The binder covered a surface of strands and flanking loops, rich in aromatic side chains, on a DUF1579 family protein from Kordiimonadaceae. It was a nanobody (VHH) that met this target through its three complementarity-determining regions (CDRs) and part of its framework. All structures were predicted, and all outcomes were computed from their interfaces rather than measured.

Target sequence: MKKLLLLVLLLSPWSVAAHGQENVPGPSKEPLAAMEQLKDMLGTWQMVTDYSPDNGKTWQKSPPARSEFTLRQKGMMLVETPLDTDQPGFHLETIFGYDQYRDVYRLIAIDDYWGIVDLYEGTIEDNKLVVTNLKSGTFFPINETTSRAFQIAIDLTGDTRKMVIHKSDDGGKSWQPNFTITYTKL

Starting design: QVQLVESGGGLVQPGGSLRLSCAASGFTFSNFIMSWVRQAPGEGFEWVSSISEGGITRDGDSAKGRFTTSRDDAKNTLYLQMSNLQPEDTGVYYCATHVLLGAASALLSWGQGTQVTVSS

Co-folded model of the target and the binder:
């Protein structure tokens, strides 16, 4: 009687199946509470991009542009929409969300002429949202042998906020400055 | 300081050809995406084509099959070879530099433009 009970406990396939379901991560925070961390980004902003023509030695400024941050999907999505789409170049719509099952913020960027759909994920560190496209593998081909990844660090508060972008041409082994966007609340 | 100077525009008859050039200075040309953008009289801007640091081109609908974008990194020069020009191609053509972004982007710098007029 006691030896059969020990064998049943040691050989139960039910424990493996139940253990597999128990290994699915539960949400670490409620999605709307996670999106509350981004609330100060709401509104209309002027953007000026600072970029380095010489790998960080000197810096130049873009013409100004404007964007608007609004909530969609009952607060589950924060969307940055460009406002000056009659100006030259390409324009990005950016979507922010929180993936509760993977415990990461998501950032999706979609342009208006190249057909880019660029997928980022990351976390809040020191009052900044820091995301990369390393895990998604939505790298931009530069040539037959080189693809470019990005890291984006976003200030979450203030009437002047920075978005700092670094690039990597070696799959995230090293990062070089790319540009900085300064957002000023309108 | 970044400078972009377009040249090679002019008057051409329908069906004709032009080659535009853009001389670049004040930056490491080979490290930047370059684009051609145009504006017809009384209209908004239209993206014509782009070429990556590694020479990968992407053309707008108006340019496909008629225009060829190239770069010469040794000469710091961007080119647009235009063929079979039509009156709808009339406008000011601008050379621009920008980077490819995952979040937000605009043109970083652009030149003064060169006039292309297609008229019989």
């Amino acid at each position: 009687m006691k030896k059969l009970l020990l064998l049943v406990l040691l050989l139960s396939p039910w424990s493996v199946a139940a253990h597999g379901q128990e290994n699915v991560p539960g949400p670490s925070k409620e999605p709307l509470a996670a999106m509350e961390q981004l609330k100060d980004m709401l509104g209309t902003w002027q953007m000026v991009t600072d970029y380095s023509p010489d790998n960080g030695k000197t810096w130049q400024k873009s013409p100004p542009a404007r964007s608007e941050f609004t909530l969609r999907q009952k607060g589950m999505m924060l969307v940055e929409t460009p406002l000056d789409t009659d100006q030259p170049g390409f324009h990005l719509e950016t979507i922010f969300g929180y993936d509760q099952y993977r415990d990461v913020y998501r950032l999706i960027a979609i342009d208006d002429y190249w057909g880019i759909v660029d997928l980022y994920e990351g976390t809040i560190e020191d009052n900044k949202l820091v995301v990369t496209n390393l895990k998604s593998g939505t790298f931009f081909p530069i040539n037959e042998t080189t693809s470019r990844a990005f890291q984006i660090a976003i200030d979450l508060t203030g009437d002047t906020r920075k978005m700092v972008i670094h690039k990597s041409d070696d799959g995230g082994k090293s990062w070089q400055p790319n540009f900085t966007i300064t957002y000023t609340k309108l | 300081q970044v400078q972009l100077v377009e040249s090679g525009g002019g008057l051409v008859q329908p069906g004709g050809s032009l080659r535009l050039s853009c001389a670049a200075s004040g930056f490491t040309f080979s490290n930047f995406i370059m684009s051609w953008v145009r504006q017809a009289p009384g209209e908004g801007f239209e993206w014509v084509s782009s070429i990556s640091e590694g020479g990968i081109t992407r053309d707008g609908d108006s340019a496909k099959g008629r225009f060829t974008t190239s770069r010469d990194d040794a000469k710091n020069t961007l080119y647009l070879q235009m063929s079979n020009l039509q009156p709808e191609d009339t406008g000011v053509y601008y050379c621009a530099t920008h980077v490819l972004l995952g979040a937000a982007s605009a043109l970083l710098s652009w030149g003064q433009g060169t006039q292309v007029t297609v008229s019989s």

At the start, CDR1 lay against target Y51 and P53, CDR2 near W114 and I142, and CDR3 across F90, F140 and F179. The framework met target P88 and Y113.

When introduced into this binder, T28I in CDR1 and R58Y in CDR2 improved predicted binding. I28 kept the backbone hydrogen bond to target P53 and also reached D54. Y58 lay against target W114, as the arginine had, while adding contact with F140 and a hydrogen bond to the P141 backbone. Either mutation could have helped by covering more surface, and both were carried forward in the running best.

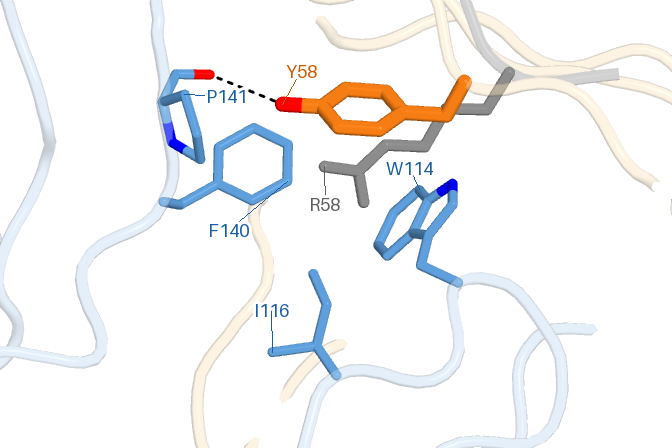
R58Y is shown with the old side chain in gray, the new one in orange, and target W114, I116, F140 and P141 in blue. Throughout, dashed lines are the polar contacts of just the one model drawn; some don't hold up in repeat predictions, and the text doesn't count them.

As for Y58R with the CDR3 mutation L100N, the modelled binder ended up binding about as well as before. R58 exchanged the hydrogen bond to target P141 for bonds with Y113. N100 left target F140 for F150 and hydrogen-bonded to N178. The gains and losses may have cancelled, and neither mutation was kept.

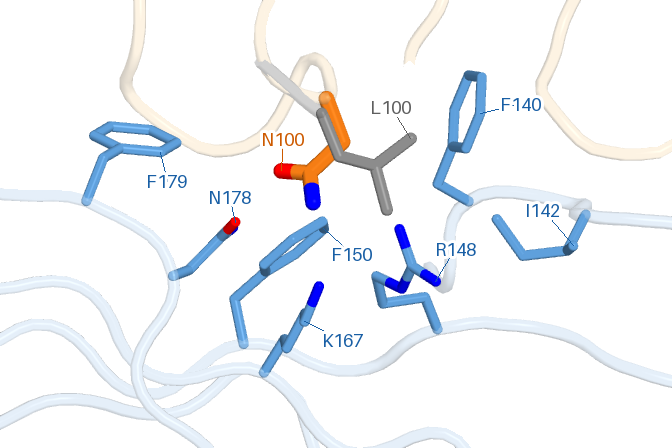
L100N is shown with target F140, F150, N178 and F179.

In the variant combining S50I and G54W in CDR2 with L100I and A104V in CDR3, predicted binding was far weaker than in the running best. I50 could not make serine's hydrogen bond to target W114, and W54 lost glycine's backbone bond to target I142. I100 moved from target F140 to F150, and V104 from target F179 to I181. The added nonpolar bulk apparently did not repay the lost hydrogen bonds.

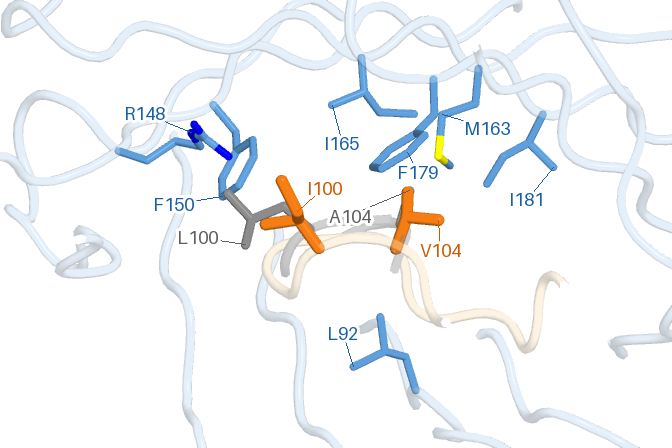
L100I and A104V are shown with target F150, I165, F179 and I181.

For Y58R and L100N together with L101E and A103P, also in CDR3, the computation gave tighter binding. The pose shifted, and R58 hydrogen-bonded to the backbone of target Y113, while N100 met target F90 and bonded to D111. Where L101 had made only nonpolar contacts, E101 formed a salt bridge with target R148 and a hydrogen bond to N178, lying among F140, F150 and F179. Position 103 left target L107 for Y120, F150, I152 and I165, a hydrophobic patch suited to proline's compact ring.

Since Y58R and L100N had been neutral as a pair, the gain probably depended on L101E, A103P or both. All four mutations entered the running best.

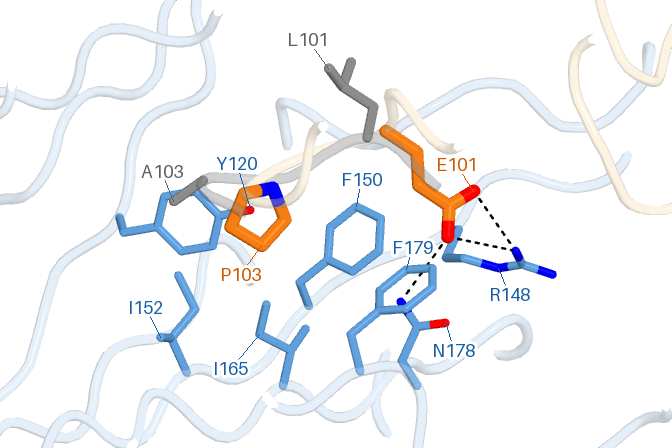
A103P and L101E are shown with target Y120, R148, F150, I152, I165 and N178.

For F27W and F32H in CDR1 with P103I and S105Y in CDR3, the model expected binding to fall sharply. Both phenylalanines had rested on target P53, but W27 found no stable partner and H32 only grazed target Y51. I103 kept proline's neighbours, whereas Y105 lost serine's hydrogen bond to the target F90 backbone. I28 also lost its hold as the pose shifted, suggesting that the release of CDR1 contributed.

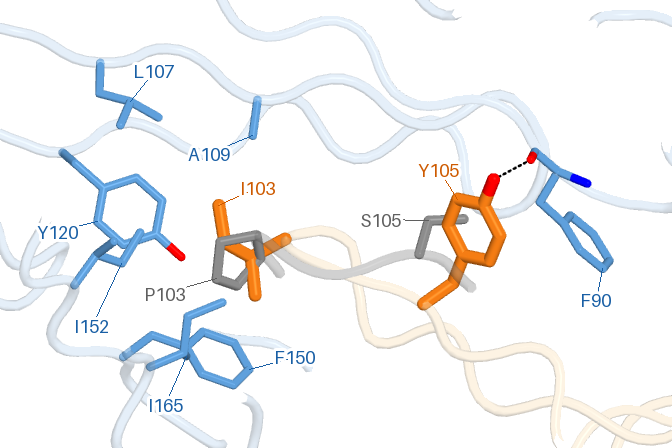
P103I and S105Y are shown with target F90, Y120, F150, I152 and I165.

For the variant carrying G26Y and F27L in CDR1 with S50W and P103Y, binding was expected to be much weaker than the running best's. Y103 still lay in the hydrophobic patch, but W50 left target Y113 for D86 and P88. In the altered pose, neither Y26 nor L27 held the target, and I28 came away from target P53, D54 and N55. The larger rings may have displaced the binder at CDR1's expense.

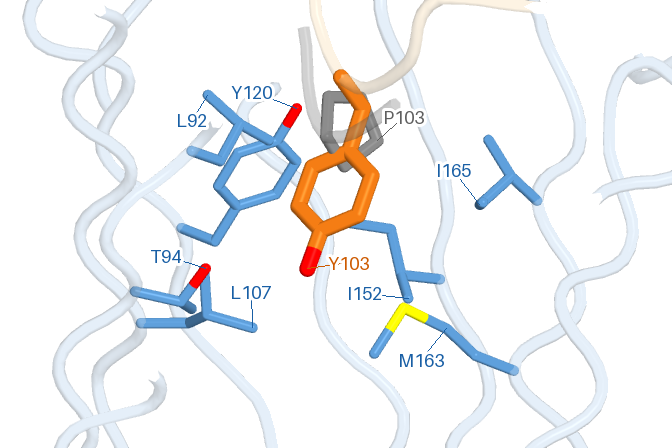
P103Y is shown with target L92, Y120, I152, M163 and I165.

When introduced together, I28V, S50N, R58Y and the CDR3 mutation L108V greatly impaired predicted binding. The shorter V28 kept its backbone bond but no longer reached target N55, while V108 stayed on target Y51. Positions 50 and 58 both moved from target Y113 to W114, and N100 lost its bond to target D111 as the binder shifted. Tyrosine at 58 had earlier accompanied a gain, so its value probably depended on its surroundings.

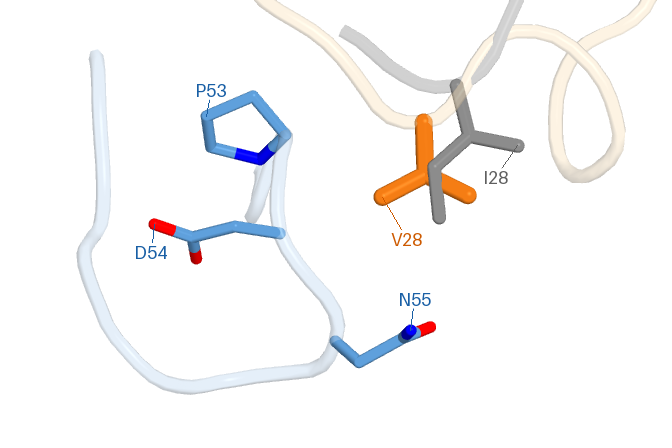
I28V is shown with target P53, D54 and N55.

As for I33V in CDR1 with R58K, the binder ended up binding far worse in the prediction. V33, one carbon shorter, lost contact with target F90. K58 stayed beside target Y113 and reached W114, but lacked arginine's hydrogen bond to the Y113 backbone. Although both mutations were conservative, reach and hydrogen-bond geometry seemed to matter here.

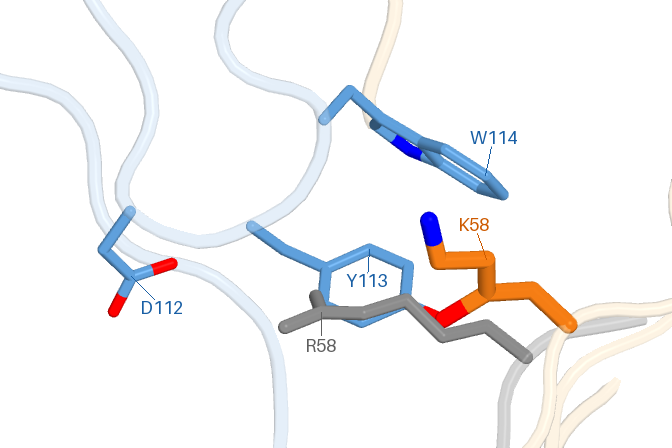
R58K is shown with target D112, Y113 and W114.

In the variant with I28T and E101L, which restored two starting residues, modelled binding was much weaker than in the running best. T28 remained bonded to target P53 but lost D54 and N55. L101 retained only target F140, giving up the R148 salt bridge and the N178 hydrogen bond. Binder E53 paired with R148 in the shifted pose, apparently without compensating. This was consistent with an important role for E101, although the step did not isolate it.

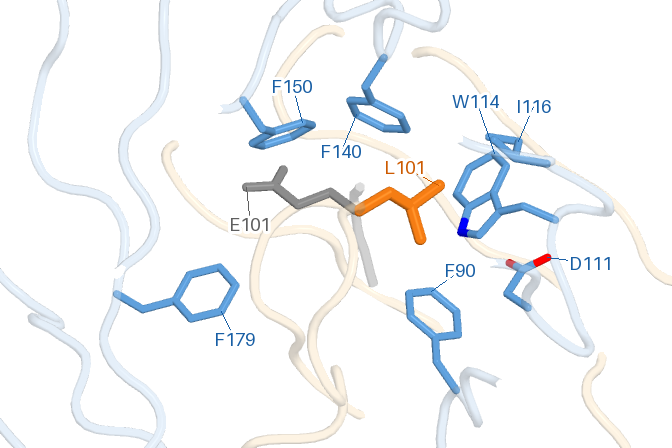
E101L is shown with target W114, I116, F140, F150 and F179.

For G102H and S105T, both in CDR3, the computed result was far weaker binding. G102 had lightly brushed target L92, D118, Y120 and their neighbours. H102 pressed against L92 and hydrogen-bonded to D118, but the pose moved and T105 lacked serine's bond to the target F90 backbone. Either the histidine ring or threonine's extra methyl group may have crowded a closely fitted loop.

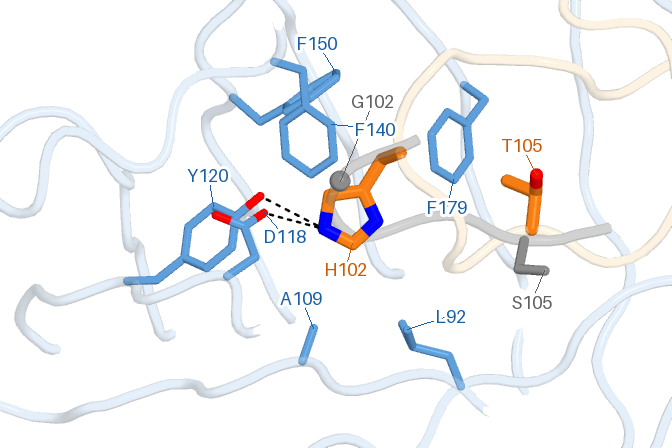
G102H and S105T are shown with target L92, A109, D118 and Y120.

For F32Y and S50T, the model expected binding to fall steeply. Y32 hydrogen-bonded to the backbone of target S52 but gave up phenylalanine's packing against Y51 and P53. T50 kept target Y113 and added F90 and W114. The lost aromatic packing was a plausible cause, although a cost from branching at position 50 could not be excluded.

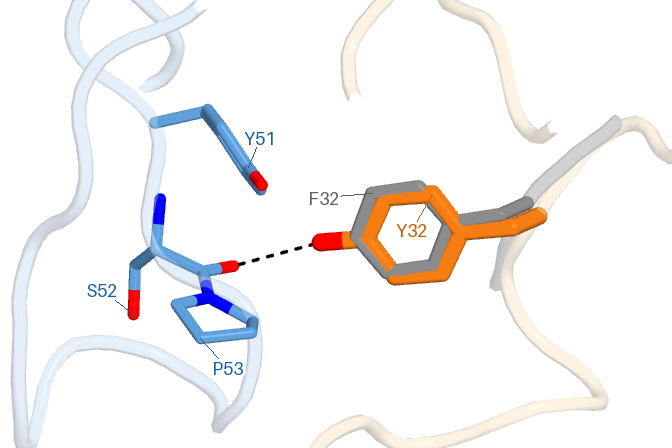
F32Y is shown with target Y51, S52 and P53.

For the variant with I56V in CDR2 and P103S, expected binding was far weaker than the running best's. V56 reached target I142 and N143, where isoleucine had had no lasting contact. S103 hydrogen-bonded to target D118 and Y120 but left F150, I152 and I165, and the pose changed. The new polar bonds seemed a poor exchange for proline's nonpolar surface and its restraint of the loop.

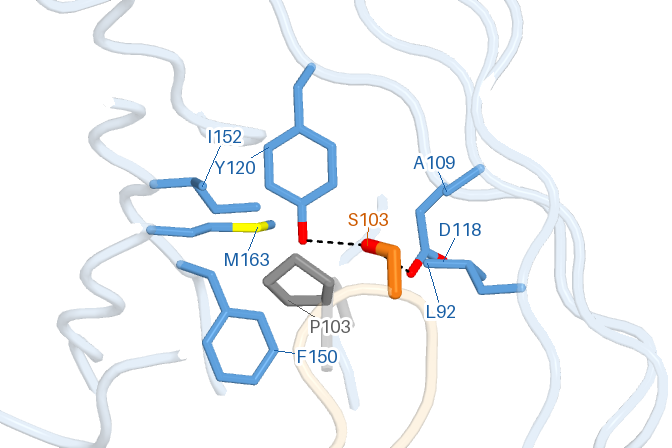
P103S is shown with target L92, D118, Y120, F150 and I152.

When introduced into the running best, I28H, F32I, N100W and G102R severely impaired predicted binding. The variant could not be placed reliably on the target, so no new contacts could explain the result. The mutations altered two CDR1 residues that had held target P53, removed the amide bonded to target D111, and put a long side chain where glycine had fitted.

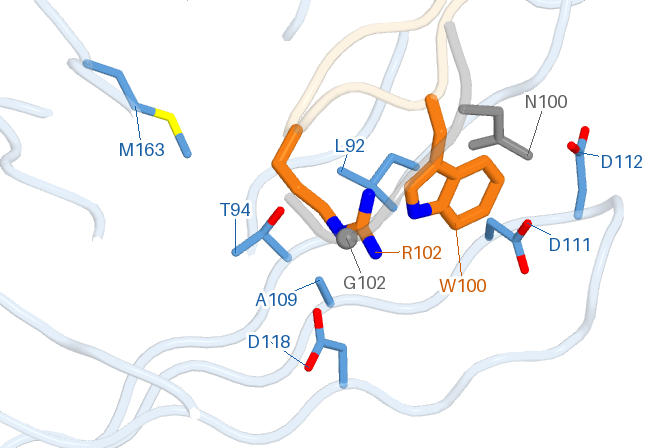
G102R and N100W are laid onto the earlier design's pose, beside target L92, A109, D111 and D118.

As for R58Y with N100R, the binder was predicted to end up binding worse. R100 replaced asparagine's hydrogen bond to target D111 with salt bridges to D111 and D118, and Y58 still contacted target Y113. However, binder P103 slipped from target Y120 and F150 toward M163. Arginine matched the local charge, but its length may have disturbed the seating of the nearby proline.

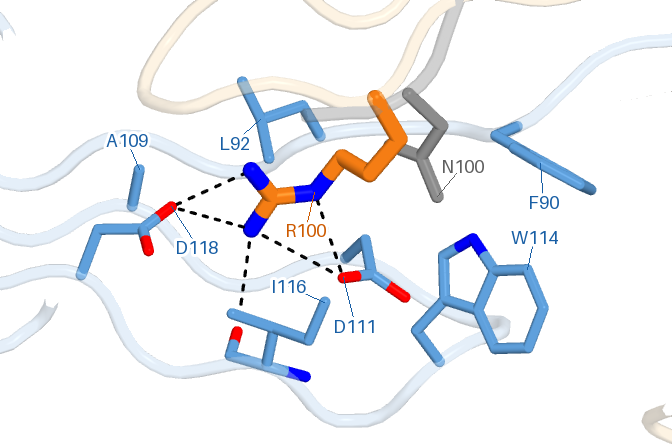
N100R is shown with target F90, D111, W114, I116 and D118.

In the variant with S105T and L108F, computed binding was far weaker than in the running best. T105 again lacked the bond to the target F90 backbone, and F108 left target Y51 for G89 as the pose shifted. The loss of the same bond in both threonine variants suggested that a hydroxyl alone was insufficient and that serine's small size mattered too.

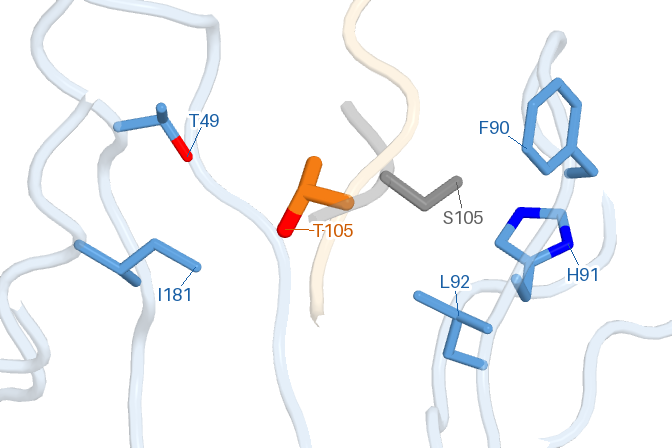
S105T is shown with target F90, H91 and L92.

The best design overall came from the fourth step and was predicted to bind far better than the start, with a confidently modelled interface. It carried T28I, L100N, L101E and A103P, position 58 having returned to arginine.

Final design: QVQLVESGGGLVQPGGSLRLSCAASGFIFSNFIMSWVRQAPGEGFEWVSSISEGGITRDGDSAKGRFTTSRDDAKNTLYLQMSNLQPEDTGVYYCATHVNEGPASALLSWGQGTQVTVSS

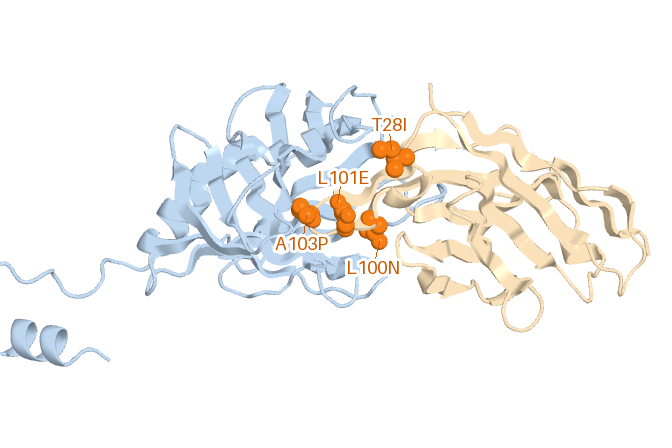
The final complex is shown with the target in pale blue, the binder in pale orange, and the side chains that differ from the start as orange spheres.

Because every step combined mutations, the preferences of single positions remained inferences. In CDR3, the predictions favored a modest polar side chain at 100 for target D111, a glutamate at 101 for target R148 and N178, and a compact nonpolar proline at 103 against target Y120, F150, I152 and I165. They also favored keeping glycine at 102 and serine at 105, the latter bonded to the target F90 backbone. In CDR1, they favored the hydrophobic F27, I28 and F32 along the target loop from Y51 to N55, with I33 reaching target F90. In CDR2, they favored a small serine at 50 and, alongside this CDR3, an arginine at 58 beside target Y113.

The changes to avoid, by these predictions, were added bulk at binder positions 50, 102 and 105, loosened CDR1 packing, and new hydrogen bonds or salt bridges gained at the cost of established nonpolar contacts.